# Substitutions in a minibinder against a Beutenbergiaceae ATP-binding protein

The target was an ATP-binding protein from Beutenbergiaceae, or possibly one domain of it.

Target sequence: MSVVMMCGPSGSGKSTFARTLERDGAVRLSFDVALHERGLTPLTTPPDVMAEVDADLRTRLADLVAGGRDVVLDLTFSTRAMRAEWRALIRTTGVEPVTVYLEVPRPELERRLARRGGAGADDVALTPEQIREHLDTFEPPTADEGPLRIVRQEEPTH

Starting binder: DFLAEFARLSEEERRERLRRYLRHSTPYQPVLEPVLFRLADSGRLRGMTWEEFVDEFREYVRRERRR

The two are predicted to dock like this:
Amino acid sequence: MSVVMMCGPSGSGKSTFARTLERDGAVRLSFDVALHERGLTPLTTPPDVMAEVDADLRTRLADLVAGGRDVVLDLTFSTRAMRAEWRALIRTTGVEPVTVYLEVPRPELERRLARRGGAGADDVALTPEQIREHLDTFEPPTADEGPLRIVRQEEPTH
Amino acid sequence: DFLAEFARLSEEERRERLRRYLRHSTPYQPVLEPVLFRLADSGRLRGMTWEEFVDEFREYVRRERRR
């Protein structure tokens, strides 16, 4: 049995990759899906409700691992601190998680993020400066954190 | 509540509180910080609901897009 922690900035394709694991039998736990099921978006969710959803996902993870299910965590995992916290939690179940880092060239990430419009209730279009700042805050994982798999996407030619 | 507490915190404490909150709110940190700090510094966060804050945030973003 396995627990995968999806890692990469917005635009890296974490949910797409996580869904391939889901098709292969893993249970995908997604913060955005959990909010959507409550009729909420990241922006419209008050912090106390955020904490409630977080606690629910932690409980669901423990139950799934105890039931022998493979799990993929489709969460942000943008910082070492967050990854360390969740890794410690997962280890209490007796499972060593693997971080799967989707490495995408920065120009491609910038292009993907620039294409996002403000069409949805929470779909706030970022300026180029805000995109750069968002990408600058992402902390790439390193092997000293625990098992790490890097999935590399090369920039398209043409 | 988060907004009322945020208004009372020091600048350093505000940054840490916001970082913990935004672990789940992936791309918005660069936009949320200036809005929250401005509202806190002007005294407008006192008594503000989350819904009212979201309205302020969306208006801020609309203004920024107009350049």

All structures and binding effects were computed predictions, not experimental measurements.

## F57Y

Binder F57, in helix 4, lay against target L43 and V124. In the F57Y mutant, the predicted hold on the target was weaker, so the starting binder remained the template, the best design so far. Y57 kept only L43, suggesting that a hydroxyl suited this nonpolar patch poorly.

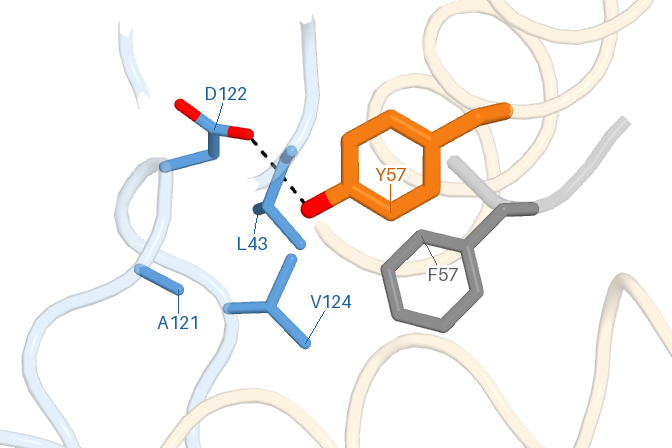
F57Y, with the old side chain gray, the new one orange and target L43, A121, D122 and V124 blue. The close-ups each come from a single predicted structure, whose polar contacts are dashed; a bond that most other predictions lack is treated as absent in the text.

## E5R and S25Y

Binder E5, in helix 1, had no stable contact, while loop residue S25 grazed target P42 and M50. With E5R and S25Y, the mutant likely outranked the template as a binder, and replaced it. R5 stayed free, but Y25 packed against target F31, L35, P42 and M50 and hydrogen-bonded to D32. Filling this hydrophobic surface plausibly helped, although neither substitution was tested alone.

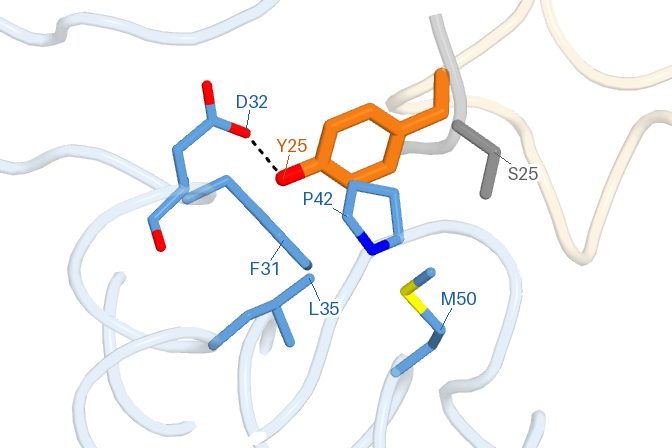
S25Y with target F31, D32, L35, P42 and M50.

## F2L and T26N

Binder F2, in helix 1, touched target P47, and loop residue T26 brushed S78 and H134. Modelled in complex, the F2L/T26N mutant seemed a weaker binder. L2 retained target P47, and N26 met T76 and hydrogen-bonded to S78. However, the pose shifted and binder Y21 and H24 lost hydrogen bonds, perhaps outweighing those gains.

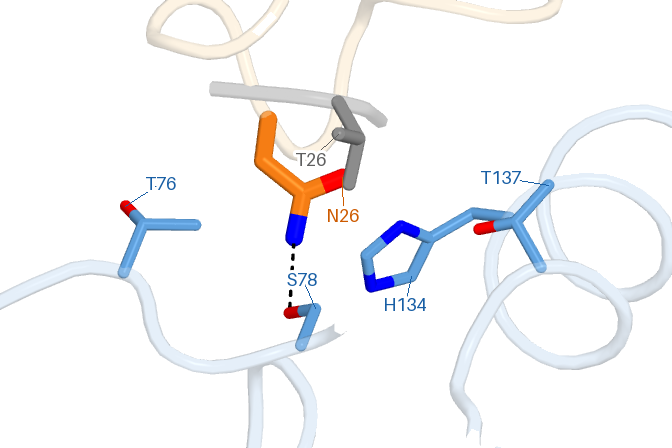
T26N with target T76, S78, H134 and T137.

## Y28H and R65Y

Binder Y28 (helix 3) contacted target P42, L43 and L126, while R65 (helix 4) hydrogen-bonded to the target backbone at G120 and D123. With Y28H and R65Y, predicted affinity fell sharply. In a shifted pose, H28 met target D122 and V124, and Y65 met A125 and T127. These contacts apparently could not replace the original packing and backbone bonds.

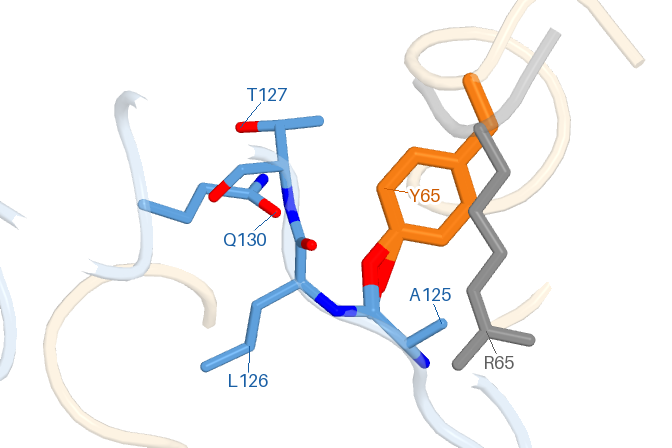
R65Y with target A125, L126, T127 and Q130, the old binder overlaid on the new pose.

## R23S and W50H

Binder loop residue R23 touched target M82, near the like-charged R58. Binder W50, in helix 4, covered target T44 through P47 and hydrogen-bonded to the T44 backbone. The net result of R23S and W50H was far poorer predicted binding. No reliable pose emerged, so the loss of two large packing side chains was only a possible explanation.

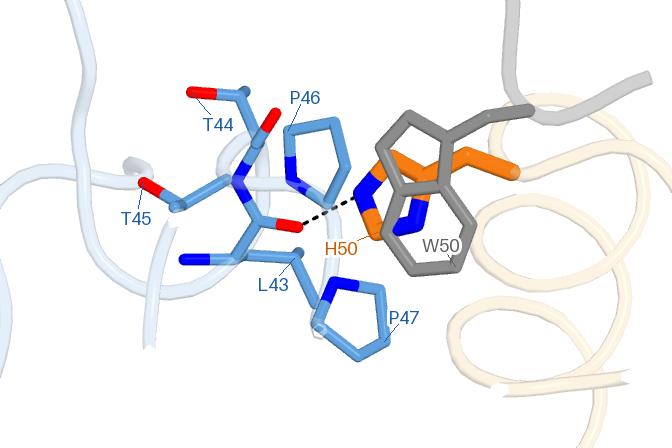
W50H with target L43 through P47.

## V54I

Binder V54, in helix 4, rested on target T44. In the V54I mutant, the predicted hold was essentially unchanged, and the template was kept. I54 still touched T44, its extra methyl group apparently adding little.

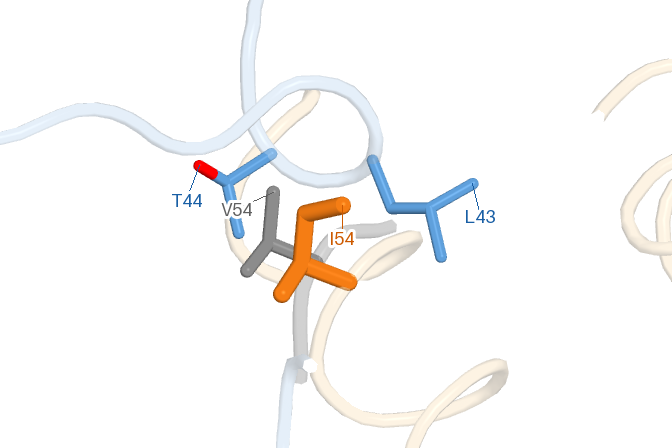
V54I with target L43 and T44.

## T26G

Binder loop residue T26 only skimmed target S78 and H134. With T26G, the mutant likely ranked higher as a binder, and became the template. G26 made no stable contact, but binder Y28 gained target A121 and V124, while some polar contacts elsewhere disappeared. Glycine's backbone freedom may have let neighbouring residues settle better.

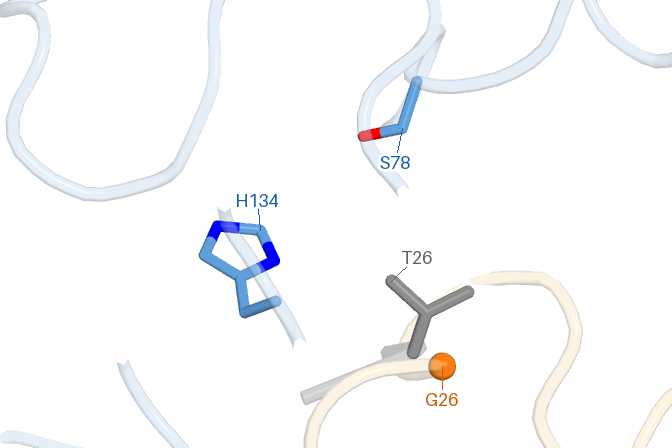
T26G with target S78 and H134.

## P27I

Binder loop residue P27 lay against target H134. The modelled P27I mutant appeared to bind much more weakly. The pose shifted, I27 met target P42 instead, and binder Y21 lost target T45 and M50. Proline's rigid ring probably helped shape the loop.

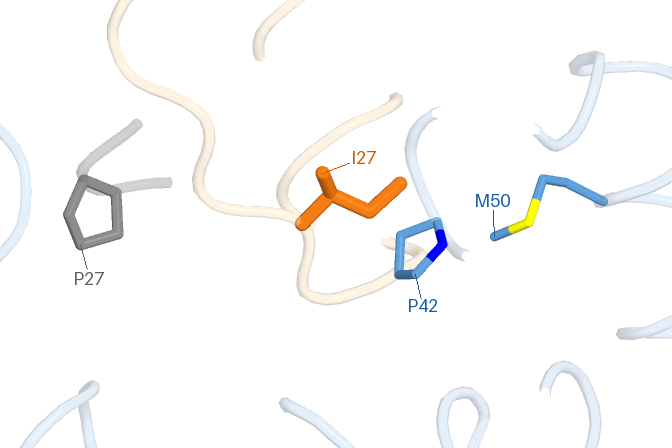
P27I with target P42 and M50, the old binder overlaid on the new pose.

## R5K and P34L

Neither binder R5 (helix 1) nor P34 (helix 3) consistently touched the target. Through R5K and P34L, predicted affinity rose, and both entered the template. Neither new residue made a stable contact, so direct interactions did not explain the gain. The pose shifted, however, with binder H24 reaching target M50 and binder Y25 hydrogen-bonding to the target T45 backbone.

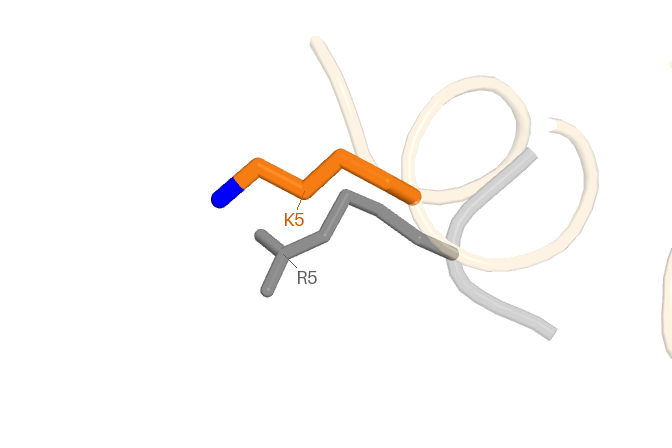
R5K, with no target residue near enough to draw.

## Y21F and E64R

Binder Y21 (helix 2) packed against target P47 and A51, while E64 (helix 4) grazed T127 and Q130. The prediction for Y21F with E64R was poorer binding. R64 formed a salt bridge with target E129, but F21 scarcely reached P47. The lost packing may have outweighed the new charge pair.

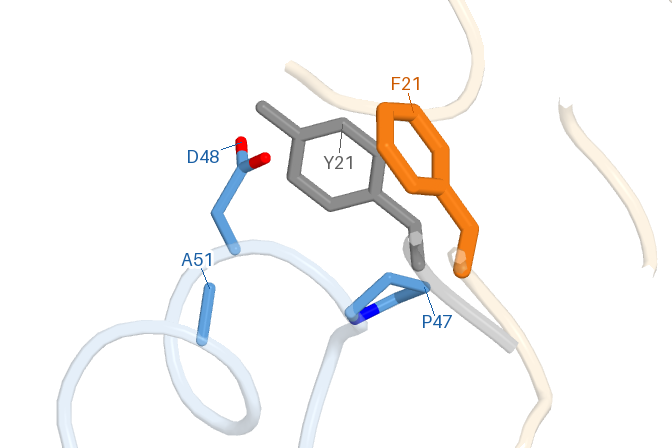
Y21F with target P47, D48 and A51.

## Y25F and P30K

Binder loop residue Y25 contacted target P42, P47 and M50 and hydrogen-bonded to the T45 backbone; binder P30 (helix 3) touched target E133. In the Y25F/P30K mutant, the predicted hold was much weaker. F25 met target P42, L43 and M50 without that bond, and K30 touched T137. Losing the hydroxyl, the proline or both could have been responsible.

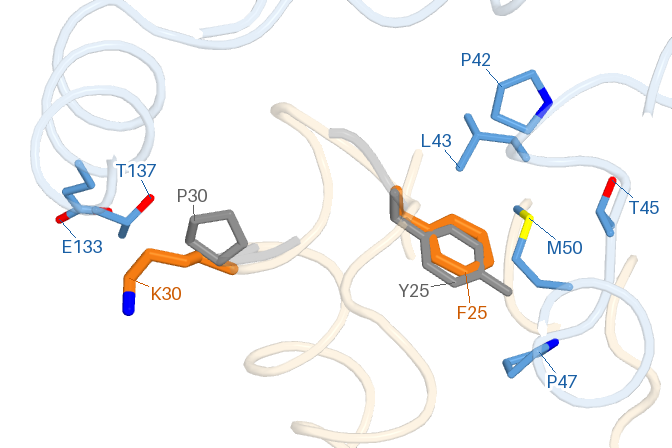
Y25F and P30K with target P42, T45, M50, E133 and T137.

## Y25W and P27I

In the binder loop, Y25 engaged target P42, T45, P47 and M50, while P27 touched target L126 and H134. With Y25W and P27I, the binder likely ranked far below the template. It adopted a different pose, with W25 against target F31, M50, A51 and D54, and I27 against P42 and L43. P27I had been damaging alone, so tryptophan's own effect was unclear.

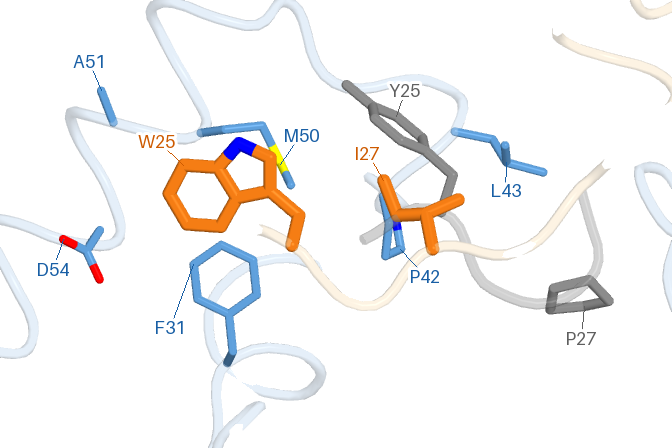
Y25W and P27I with target F31, P42, L43, M50 and D54, the old binder overlaid on the new pose.

## L34R

Binder L34, in helix 3, had no lasting target contact. Modelled in complex, L34R seemed no different as a binder and was not retained. R34 formed a salt bridge with target E133, whose benefit was perhaps offset by the cost of desolvating both charges.

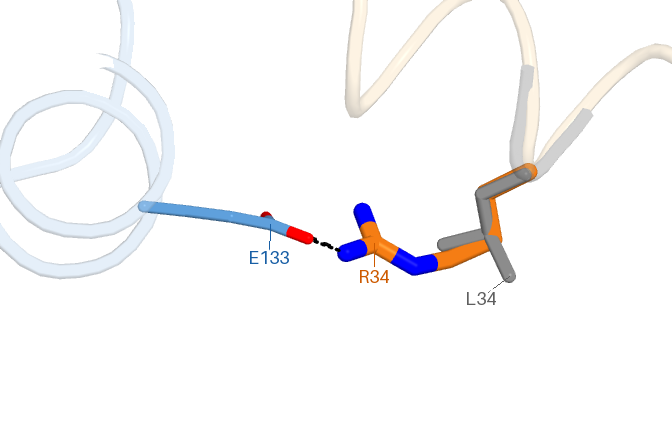
L34R with target E133.

## H24N and E64R

Binder loop residue H24 touched target F31 and M50, while E64 (helix 4) brushed T127 and Q130. With H24N and E64R, predicted affinity held steady, and the template stood. Both new residues kept those contacts, suggesting that position 24 did not require a ring.

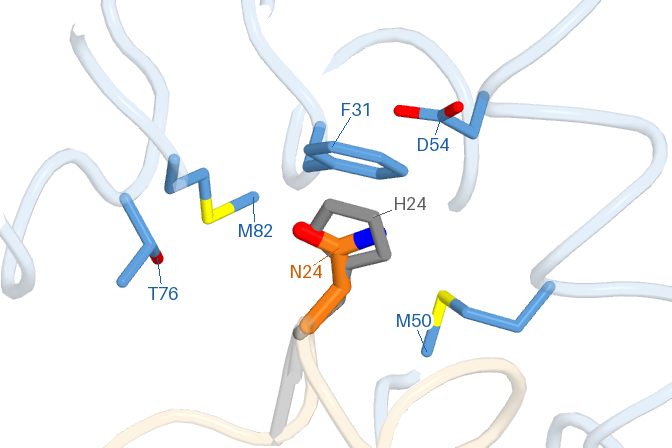
H24N with target F31, M50, D54, T76 and M82.

## P27I with K5 and L34 present

In this template, binder P27 rested on target L126 and H134. The outcome of P27I was again far poorer predicted binding. I27 moved to target P42 in a shifted pose, and binder R23 lost target M82 and its salt bridge with E85, supporting a structural role for the proline.

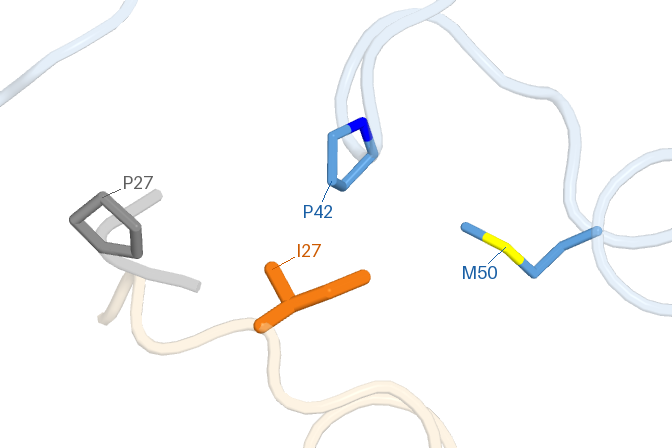
P27I with target P42 and M50, the old binder superimposed on the new pose.

## Y25F and G26W

Binder Y25 engaged target P42, T45, P47 and M50, while its loop neighbour G26 grazed target S10 and H134. In the Y25F/G26W mutant, the computed hold was far weaker. F25 retained only M50, and W26 hardly reached H134. Bulk replacing glycine may have distorted the loop, possibly compounding the loss of the hydroxyl.

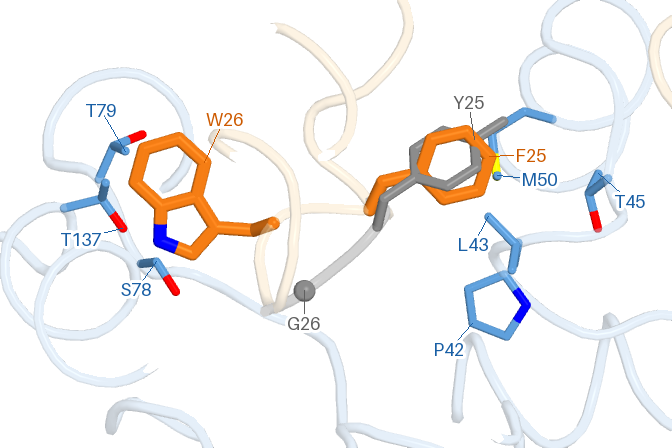
Y25F and G26W with target P42, T45, M50, S78 and T137.

## Y28R and R65K

Binder Y28 (helix 3) packed among target L43, D122, V124 and L126, and R65 (helix 4) touched A125. With Y28R and R65K, the binder likely ranked well below the template. R28 kept only D122, and K65 had no stable partner. A flexible, charged chain was probably a poor replacement for the ring on this largely nonpolar patch.

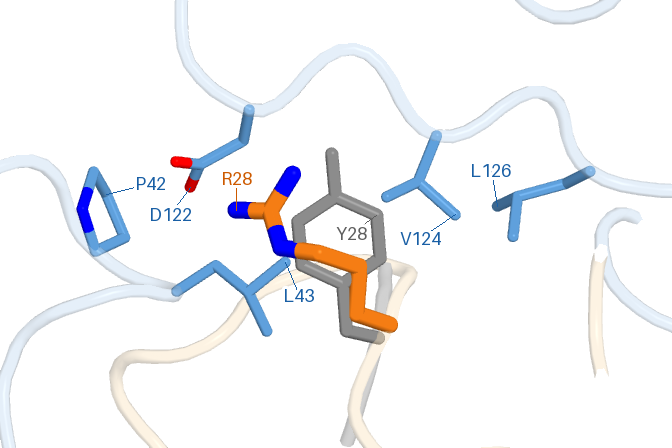
Y28R with target P42, L43, D122, V124 and L126.

## R23F and Y60W

Binder loop residue R23 touched target M82 and formed a salt bridge with E85, despite lying near target R58. Binder Y60 (helix 4) skimmed target Q130. The modelled R23F/Y60W mutant seemed a weaker binder. F23 kept M82, and W60 made no stable contact. Losing the salt bridge may have cost more than relieving the repulsion gained.

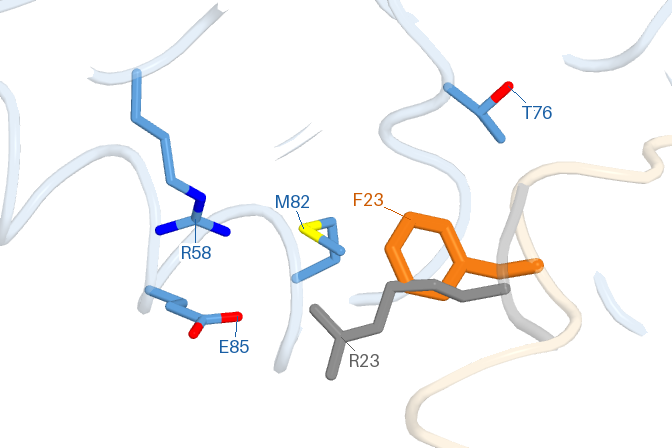
R23F with target R58, T76, M82 and E85.

## The final design and what the predictions favored

The best design carried E5K, S25Y, T26G and P34L, and was predicted to bind far better than the starting binder, with a confidently modelled interface.

Final binder: DFLAKFARLSEEERRERLRRYLRHYGPYQPVLELVLFRLADSGRLRGMTWEEFVDEFREYVRRERRR

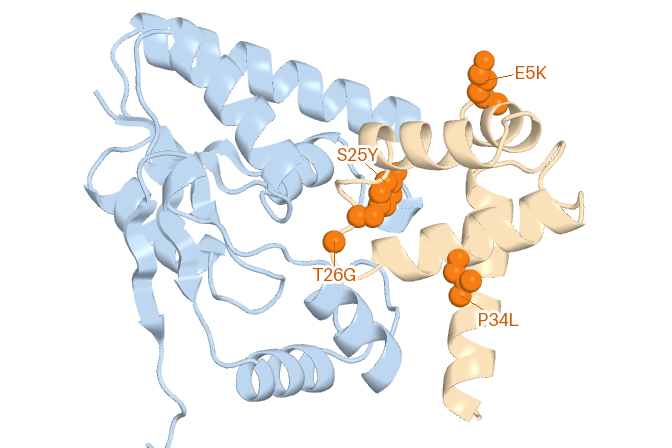
The final complex, with the target pale blue, the binder pale orange and side chains differing from the start as orange spheres.

The predictions favored aromatic packing around a well-shaped binder loop: tyrosine at 25 for target P42, P47, M50 and the T45 backbone, glycine at 26, proline at 27, and tyrosine at 28 for target L43, V124 and L126. Binder Y21, W50 and F57 extended the nonpolar coverage, while binder R23 paired with target E85. Among these preferences, only those at 26, 27 and 57 were isolated by single substitutions.

The predictions gave no reward for new salt bridges at the interface edge. They disfavored isoleucine at 27, a hydroxyl at 57, and double mutants that enlarged residue 26 or replaced binder Y21, R23, Y25, Y28 or W50.